The target was the transcriptional regulatory protein btr from Streptomycetaceae.

Target sequence: MDARKFTERIAYRIRQDEHDLQGVTVLRGEHVYNCAETDRNVYFVKSGQVKTVMVTASGKRCLLDLYLPGHIFGELCLTSTRRTDTAVAMTDTELVRISHRRLLRILDREGLLENFTAHLTDRLAEQQRIIADLVTMESEMRLAARLLQLSHRFGQRCDRGMVISARLTQEELAEMVGTTRSRVGYFLKSFREAGLLESSRGSIIINQPNLASYVGERLALSGGLV

Starting nanobody, numbered sequentially along the chain: QVQLVESGGGLVQAGGSLRLSCAASGSISGIAISGWYRQAPGKERELVAAIGTSDDITYYADSVKGRFTISRDNAKNTVYLQMNSLKPEDTAVYYCAAFELRLLKLYWGQGTQVTVSS

Predicted starting complex, target first:
């Protein structure tokens, strides 16, 4: 099963049913839902950008994932009544709210249950990779790995490489990687000097083959788990 | 697992041409980028050319632009590097590489020698 096929097919169907579904507007910085809330809805991004985060007991923030137009998020509500994360609008965002029961009916009616299962297992494998990197890599290498994945997931081709279309600050990159904003700034400069990426007007442009070689050699030396 | 098998290397005079092939087998459905790297004696391995699996967008090192062409045959799961106007500086071991970018897996072939005599 191809997880891209799920994303495309569910987006198409949700757009077809939009007038029968509840629209939600969330302004930049506002929360779609909060940790510990009872919220059994899935959300589809029509426009804008959403991040999911956790805040530790010490007050540190961990950026868990990003969602751009065409993506759904919040699917843990299928098996859990309480949120374990917080969803925050990163820009002015338009969403479609879909009850967990409505989502299950759509998946069944459209024959998408196997595609959805593949989507979930792909997401699981990606999270396992991130966990492995947290244990086996230093923060510079973790940043390189996450930038490569972002360019694959959210990249748009331009003349000079893959532009990461998701708008992320250096602080948000630090929260994703588990390091400080100042170290991210230093690492990005080092990567730029090595020809792995370029910066242009607040965007990061990834040289995917070079960055993939940089990251992949490290992974090959560590024994190729996962 | 992904296995990559290179062929087409050899000895050629300056100005000549060679065509390298890289056949991929195994669990190839997740490969996002395929490409060629080379390593000359005493030098670091460098990117030569790469091609996207689904979009066919290409990347070339400046040293080979206009002389080398990368292409792929999806039916055969094979990537080609057409090398024209070869120079002695192109002498190196050429490695096929495949990148699975979702899980950050990088696969290499065993390499094929290209030698360009003057």
């Amino acid at each position: 099963m191809d997880a891209r096929k799920f994303t495309e097919r569910i987006a198409y169907r949700i757009r077809q049913d939009e007038h029968d579904l509840q629209g939600v507007t969330v302004l930049r910085g506002e929360h779609v839902y909060n940790c510990a809330e009872t919220d059994r809805n899935v959300y589809f991004v029509k426009s804008g950008q959403v991040k999911t985060v956790m805040v530790t007991a010490s007050g540190k923030r961990c950026l868990l994932d990003l969602y751009l137009p065409g993506h759904i998020f919040g699917e843990l509500c299928l098996t859990s009544t309480r949120r374990t994360d917080t969803a925050v609008a990163m820009t002015d965002t338009e969403l479609v709210r879909i009850s967990h029961r409505r989502l299950l009916r759509i998946l069944d009616r459209e024959g998408l249950l196997e595609n959805f299962t593949a989507h979930l297992t792909d997401r699981l494998a990606e999270q396992q990779r991130i966990i492995a990197d947290l244990v086996t890599m230093e923060s510079e290498m973790r940043l390189a790995a996450r930038l490569l994945q972002l360019s694959h997931r959210f990249g748009q081709r331009c003349d000079r490489g893959m532009v990461i279309s998701a708008r992320l600050t250096q602080e948000e990159l630090a929260e994703m990687v588990g390091t400080t904003r100042s170290r991210v700034g230093y690492f990005l400069k080092s990567f730029r000097e090595a020809g792995l990426l370029e910066s242009s007007r607040g965007s990061i442009i990834i040289n995917q083959p070079n960055l993939a070689s940089y990251v992949g050699e490290r992974l090959a030396l560590s024994g190729g788990l996962v | 697992q992904v296995q990559l098998v290179e062929s087409g290397g050899g000895l050629v005079q300056a100005g000549g041409s060679l065509r390298l092939s890289c056949a991929a087998s195994g669990s190839i459905s997740g490969i996002a980028i395929s490409g060629w790297y080379r390593q000359a004696p005493g030098k670091e391995r460098e990117l030569v050319a790469a091609i996207g699996t689904s979009d066919d967008i290409t990347y070339y090192a400046d040293s080979v632009k206009g002389r080398f062409t990368i292409s792929r045959d999806n039916a055969k799961n094979t990537v080609y590097l057409q090398m024209n106007s070869l120079k002695p500086e192109d002498t190196a071991v050429y490695y096929c590489a495949a990148f699975e970018l979702r899980l950050l897996k990088l696969y290499w072939g065993q390499g094929t020698q290209v030698t360009v005599s003057s």

All structures and outcomes here were predicted from a structural model, so they are plausible but unverified by experiment.

Trial 1 put S54Q+F99Y into the starting binder. In CDR2, S54 had no stable contact, while F99 in CDR3 rested on target A212. The variant was predicted to lose affinity. Y99 still met A212 and Q54 only grazed target R4, but binder Y59 lost its hydrogen bond and packing with target R157. The added polar groups apparently offered nothing in return, though neither mutation could be blamed alone.

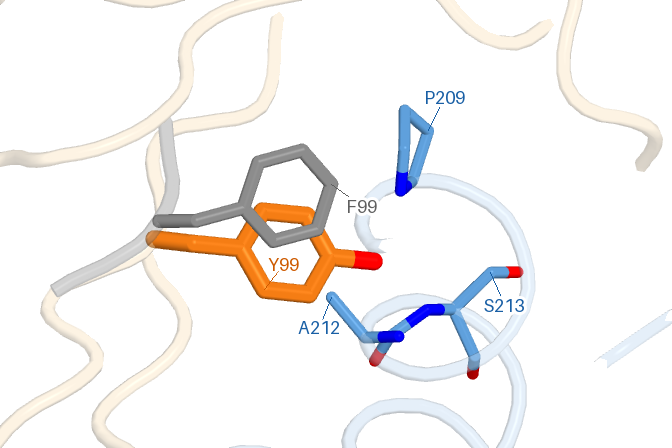
F99Y near target P209, A212 and S213, with the old side chain gray, the new one orange and target residues blue, as in all close-ups. The close-ups each come from a single predicted structure, whose polar contacts are dashed; only those that persist from model to model count as bonds in the text.

Trial 2 tested L101F in CDR3, where the leucine lay against L148 and H152 on a target helix. Placed in the parent, meaning the best design so far, it appeared favorable to modelled binding and was kept. F101 packed only on H152, but binder L104 now reached target V215 and L219, and binder Y59 switched its hydrogen bond from target R157 to Q208. Although binder R102 lost some contacts, the ring may have settled the loop into better hydrophobic packing.

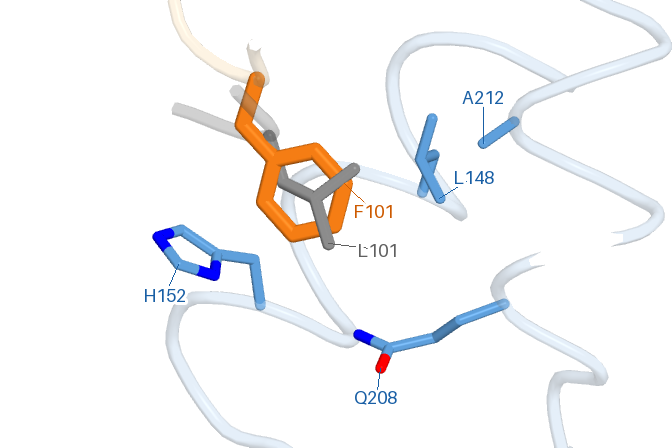
L101F with target L148, H152, Q208 and A212.

Trial 3 was T58H+R102K. T58 in CDR2 brushed target R157, and R102 in CDR3 formed a salt bridge with target D122. Predicted binding deteriorated. K102 kept the salt bridge, H58 found no lasting partner, and binder D56 came against R157, while binder Y59 lost its bond to target Q208. Keeping the positive charge was not enough in this pair, perhaps because lysine has less hydrogen-bonding capacity than arginine, or because H58 disturbed its neighbor.

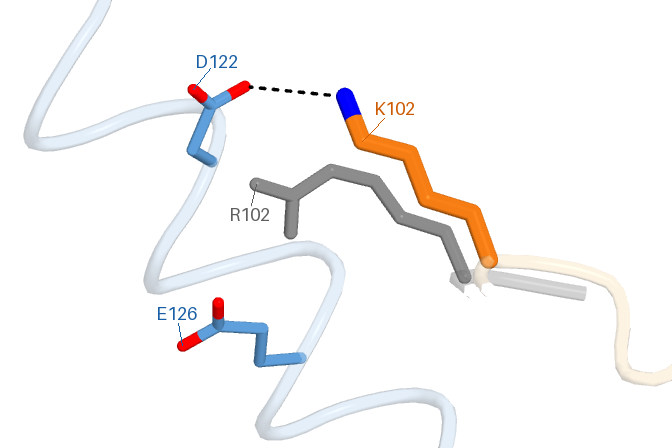
R102K beside target D122 and E126.

Trial 4 combined Y59Q+L104S. Y59 in CDR2 hydrogen-bonded to target Q208 and covered P209, while L104 in CDR3 sat against target R129, V215 and L219. On this prediction, the pair would make binding much weaker. The model could not place the binder reliably, so there were no new contacts to interpret. Both mutations swapped a large packing surface for a smaller polar one, and either might have been responsible.

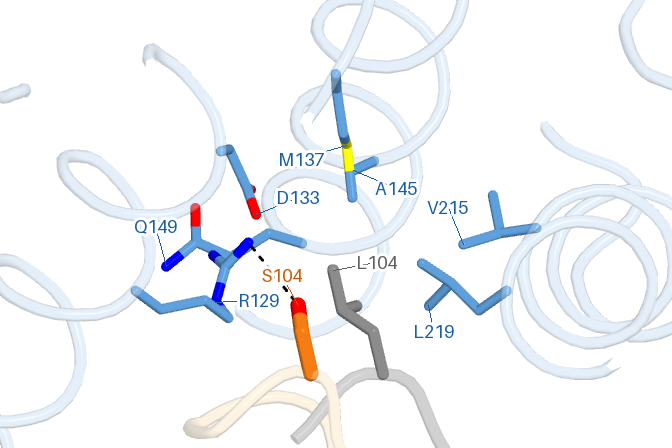
L104S among target R129, A145, V215 and L219.

Trial 5 introduced I33P+L106Y. I33 in CDR1 leaned on target Q208, and L106 in CDR3 lay over S213 and G216 of the same helix. The computed result for complex formation was a large loss, with no dependable binding mode. Proline removes a backbone NH and could have distorted CDR1, while tyrosine may have been too bulky so close to the helix.

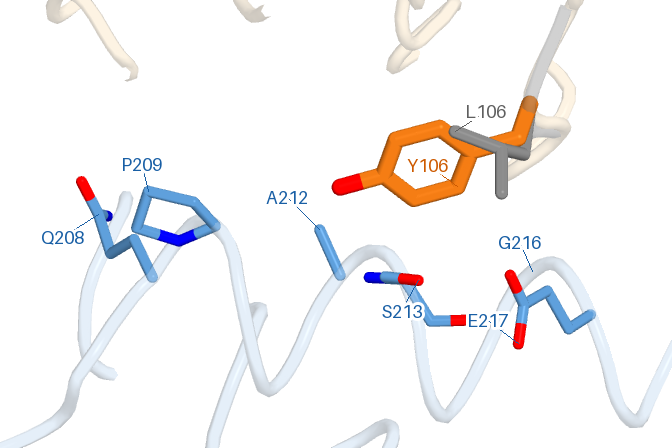
L106Y near target S213, G216 and E217, with the variant laid onto the earlier design's pose.

Trial 6 tried A32L+S54D. A32 in CDR1 only just reached target H152, and S54 was similarly marginal at target R4. Together they made predicted binding stronger, giving a new parent. L32 packed against target L148 and H152, D54 stayed at the fringe of R4 and H152, and binder framework Y37 lost its hydrogen bond to the target P209 backbone. Filling the space beside alanine with a larger hydrophobic group was a plausible explanation, but L32 was never tested alone.

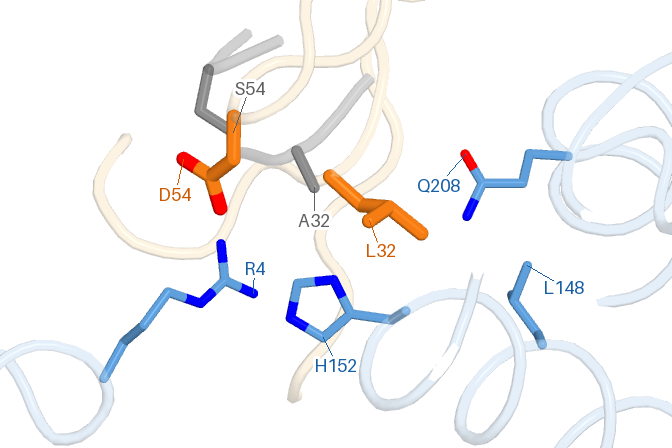
A32L+S54D with target R4, L148, H152 and Q208.

Trial 7 was I33V+L104Y. I33 then contacted target Q208 and P209, and L104 still met target R129, V215 and L219. This variant was expected to lose affinity. V33 retained only P209, whereas Y104 added packing on target D133, M137 and A145 and a hydrogen bond to D133. Wider contact did not guarantee a better fit: the ring may have crowded its site, or shortening residue 33 may have outweighed any benefit.

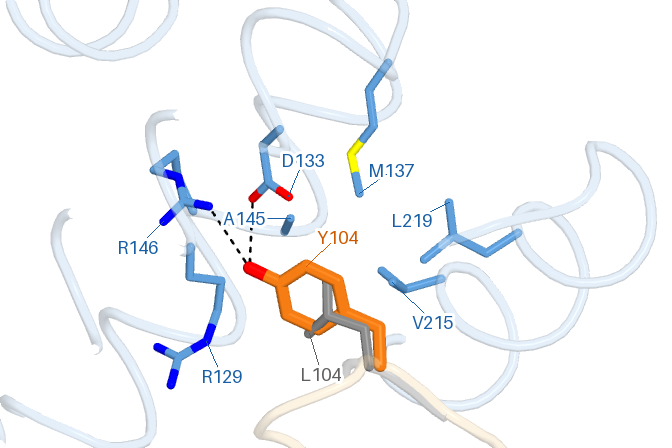
L104Y among target R129, D133, M137, A145, V215 and L219.

Trial 8 tested I57F alone in CDR2, where isoleucine packed on the target strand residues R157 and M162. In this parent it appeared strongly unfavorable to modelled binding. F57 held R157 but not M162, and binder Y59 came off target P209. The rigid ring probably fitted poorly here and unsettled the nearby tyrosine.

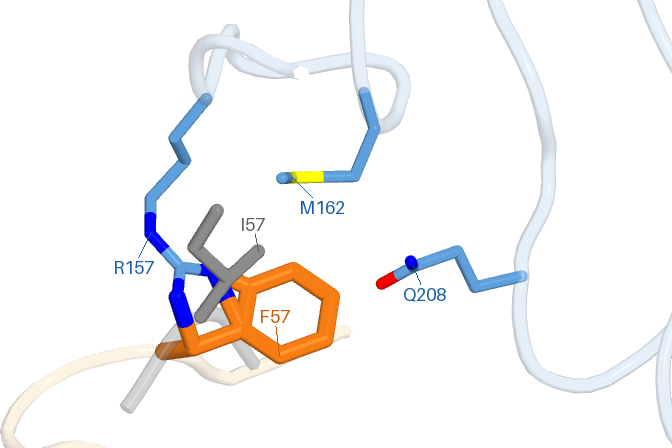
I57F with target R157, M162 and Q208.

Trial 9 paired the same mutation with a reversion, I57F+F101L. The parent's I57 touched target R157 and M162, and its F101 touched target L148, Q149 and H152. Predicted binding improved, and both mutations were carried forward. F57 again met only R157, and L101 kept the phenylalanine's partners. Compared with trial 8, the reversion made the difference, although the contacts did not show why. Since L101F had helped earlier, the preference at 101 seemed to depend on the surrounding binder, which now included L32 and F57.

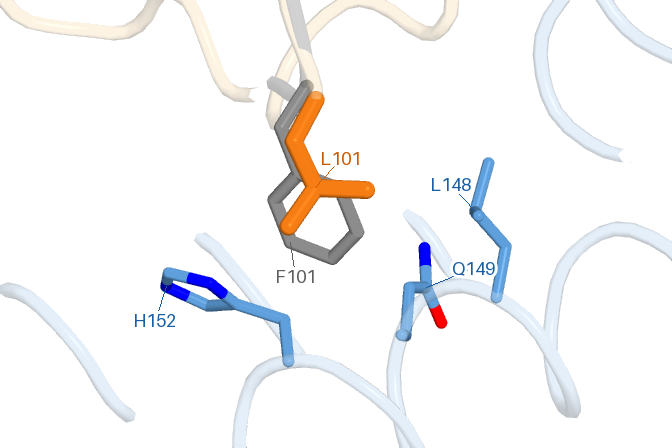
F101L against target L148, Q149 and H152.

Trial 10 made D54Q+R102Y. D54 skimmed target H152, while R102 paired with target D122 and rested on A125. On this prediction, binding would be weaker. Q54 grazed target R4, and Y102 kept A125 and made a backbone hydrogen bond to target R129, but the salt bridge was gone. A neutral ring cannot complement aspartate's charge, which was a likely cost, though Q54 may also have contributed.

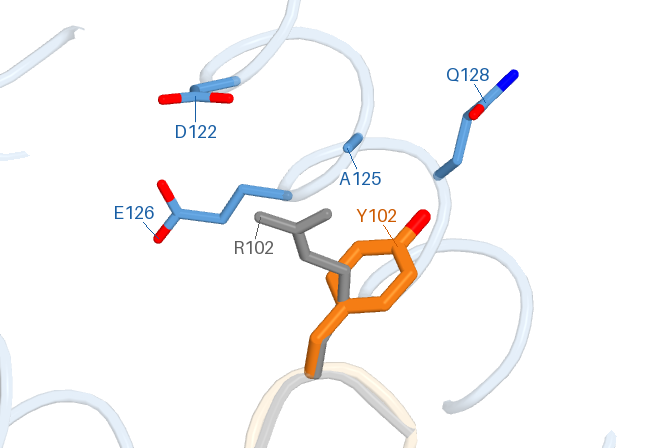
R102Y near target D122, A125, E126 and Q128.

Trial 11 changed CDR3 with L101Q+L104S. L101 lay on target L148, Q149 and H152, and L104 on target R129, A145, V215 and L219. The computed effect was a large loss of binding, and no trustworthy complex emerged. Polar side chains presumably could not replace the leucines against these partly hydrophobic helix faces. L104S had also been present in trial 4, which made it a suspect without isolating it.

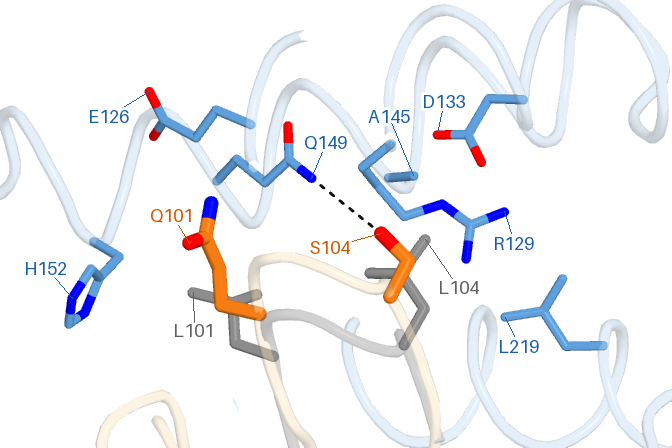
L101Q+L104S with target R129, A145, Q149, H152 and L219.

Trial 12 was F57Y+F99L. F57 rested on target R157, and F99 bridged target L148 and A212. The pair made predicted binding much weaker. The binder shifted, putting Y57 on target L196, N210 and S213, and L99 on A212 and V215. Binder R102 gained contacts with target D122 and E126, but binder L32 left target L148 and H152, and binder I33 left Q208. The added hydroxyl or the smaller residue at 99 may have destabilized the original orientation.

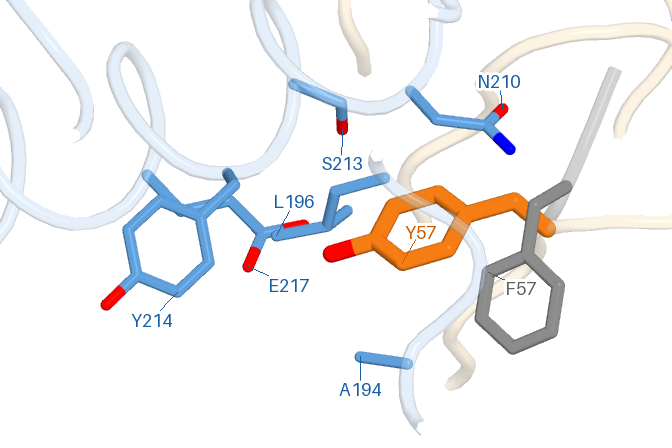
F57Y near target L196, N210 and S213, with the old binder laid onto the new pose.

Trial 13 tested I33N alone, replacing the isoleucine that covered target Q208 and P209. The variant was predicted to lose affinity. N33 made only glancing contact with Q208, P209 and A212, although binder F57 now reached P209. An amide of similar size was probably a poor substitute for branched hydrocarbon against the proline ring.

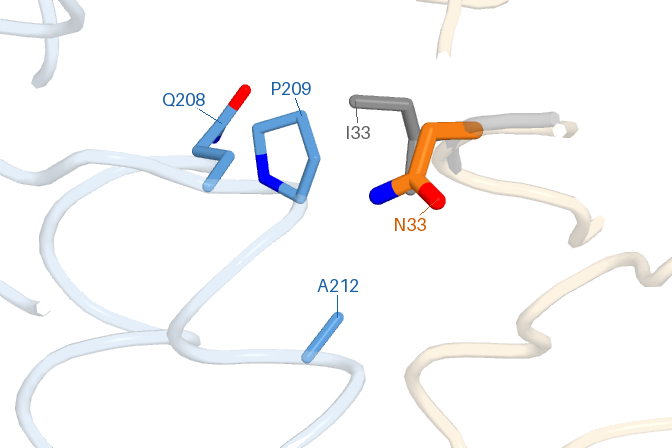
I33N beside target Q208, P209 and A212.

Trial 14 combined D55E+L104N. D55 in CDR2 lightly touched target R157, while L104 occupied its site among target R129, A145, V215 and L219. In the parent, these appeared strongly unfavorable to modelled binding. E55 had no persistent contact, and N104 kept only V215 and L219, while binder F57 picked up target M162. Burying an amide against nonpolar side chains was probably costly, consistent with the serine variants, although E55 remained a possible contributor.

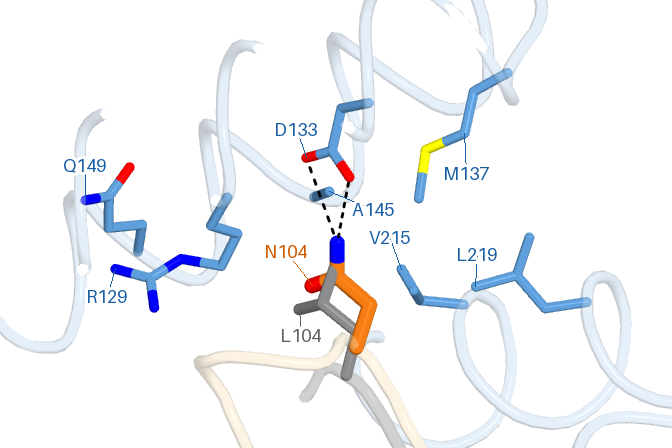
L104N among target R129, A145, V215 and L219.

Trial 15 introduced G30T+F57M. G30 in CDR1 made no regular contact, and F57 packed on target R157. Predicted binding improved, so this became the parent. T30 stayed clear of the target, but M57 spread over R157, G161 and M162. Binder D55 gained a backbone hydrogen bond to R157 and packing on M162, binder L32 reached target Q208, and binder L106 left target G216. Flexible methionine may have followed the strands better than a ring, though T30 could have helped indirectly by stiffening CDR1.

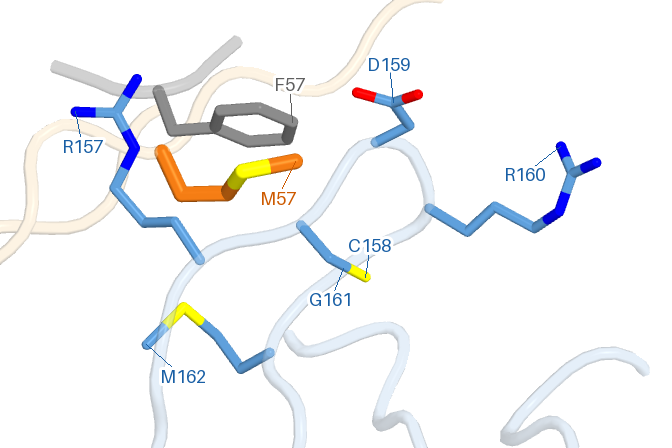
F57M along target R157, G161 and M162.

Trial 16 tested I33E, again at the residue covering target Q208 and P209. On this prediction, binding would be far weaker, and the model gave no reliable placement. Burying a carboxylate there, without a positive partner, was probably even less tolerable than the neutral asparagine.

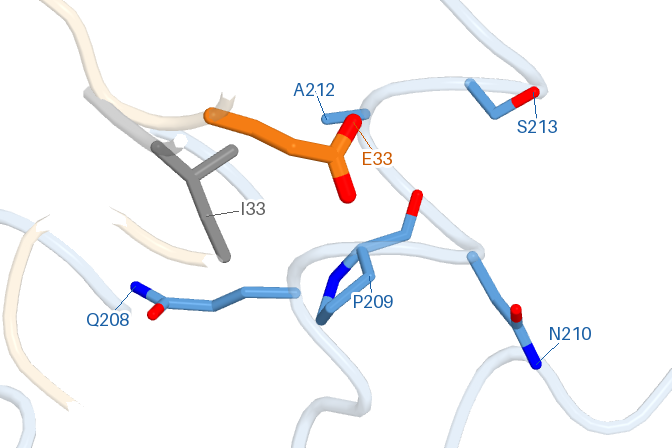
I33E with target Q208, P209, A212 and S213.

The best design overall came from trial 15. It carried G30T+A32L+S54D+I57M relative to the start, with leucine restored at 101, and was predicted to bind far better, with a confidently modelled interface.

Final sequence: QVQLVESGGGLVQAGGSLRLSCAASGSISTILISGWYRQAPGKERELVAAIGTDDDMTYYADSVKGRFTISRDNAKNTVYLQMNSLKPEDTAVYYCAAFELRLLKLYWGQGTQVTVSS

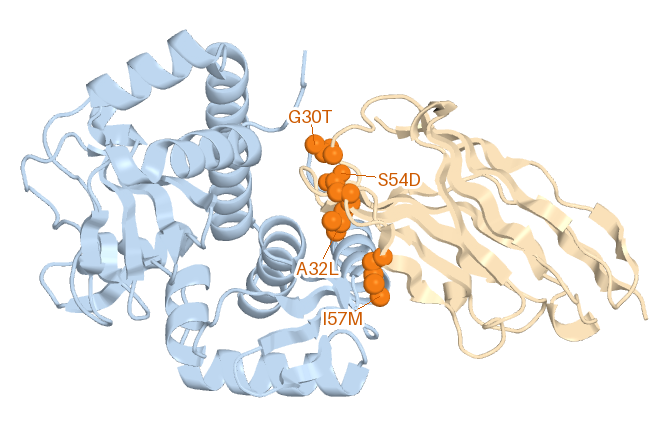
The whole final complex, with the target pale blue, the binder pale orange and side chains that differ from the start as orange spheres.

For this target, the predictions favored hydrophobic packing across the helices, with a few well-placed polar bonds. Binder L32 and L101 covered target L148 and H152, F99 bridged L148 and A212, and L104 sat against R129, V215 and L219. Target P209 was surrounded by binder I33, Y59 and the framework residues L47 and A50. Along the strands at target R157 and M162, the favored design used a flexible methionine at binder 57, beside a backbone bond from D55. Binder R102 supplied the positive charge for target D122, and the backbones of R102 and L103 bonded to target R129.

The predictions argued most directly against polar or charged residues at binder 33. They also disfavored every variant with a polar replacement at 104 or a change to F99, Y59 or R102, though those came in pairs. Phenylalanine at 57 or 101 depended on context, and the two were predicted to do poorly together.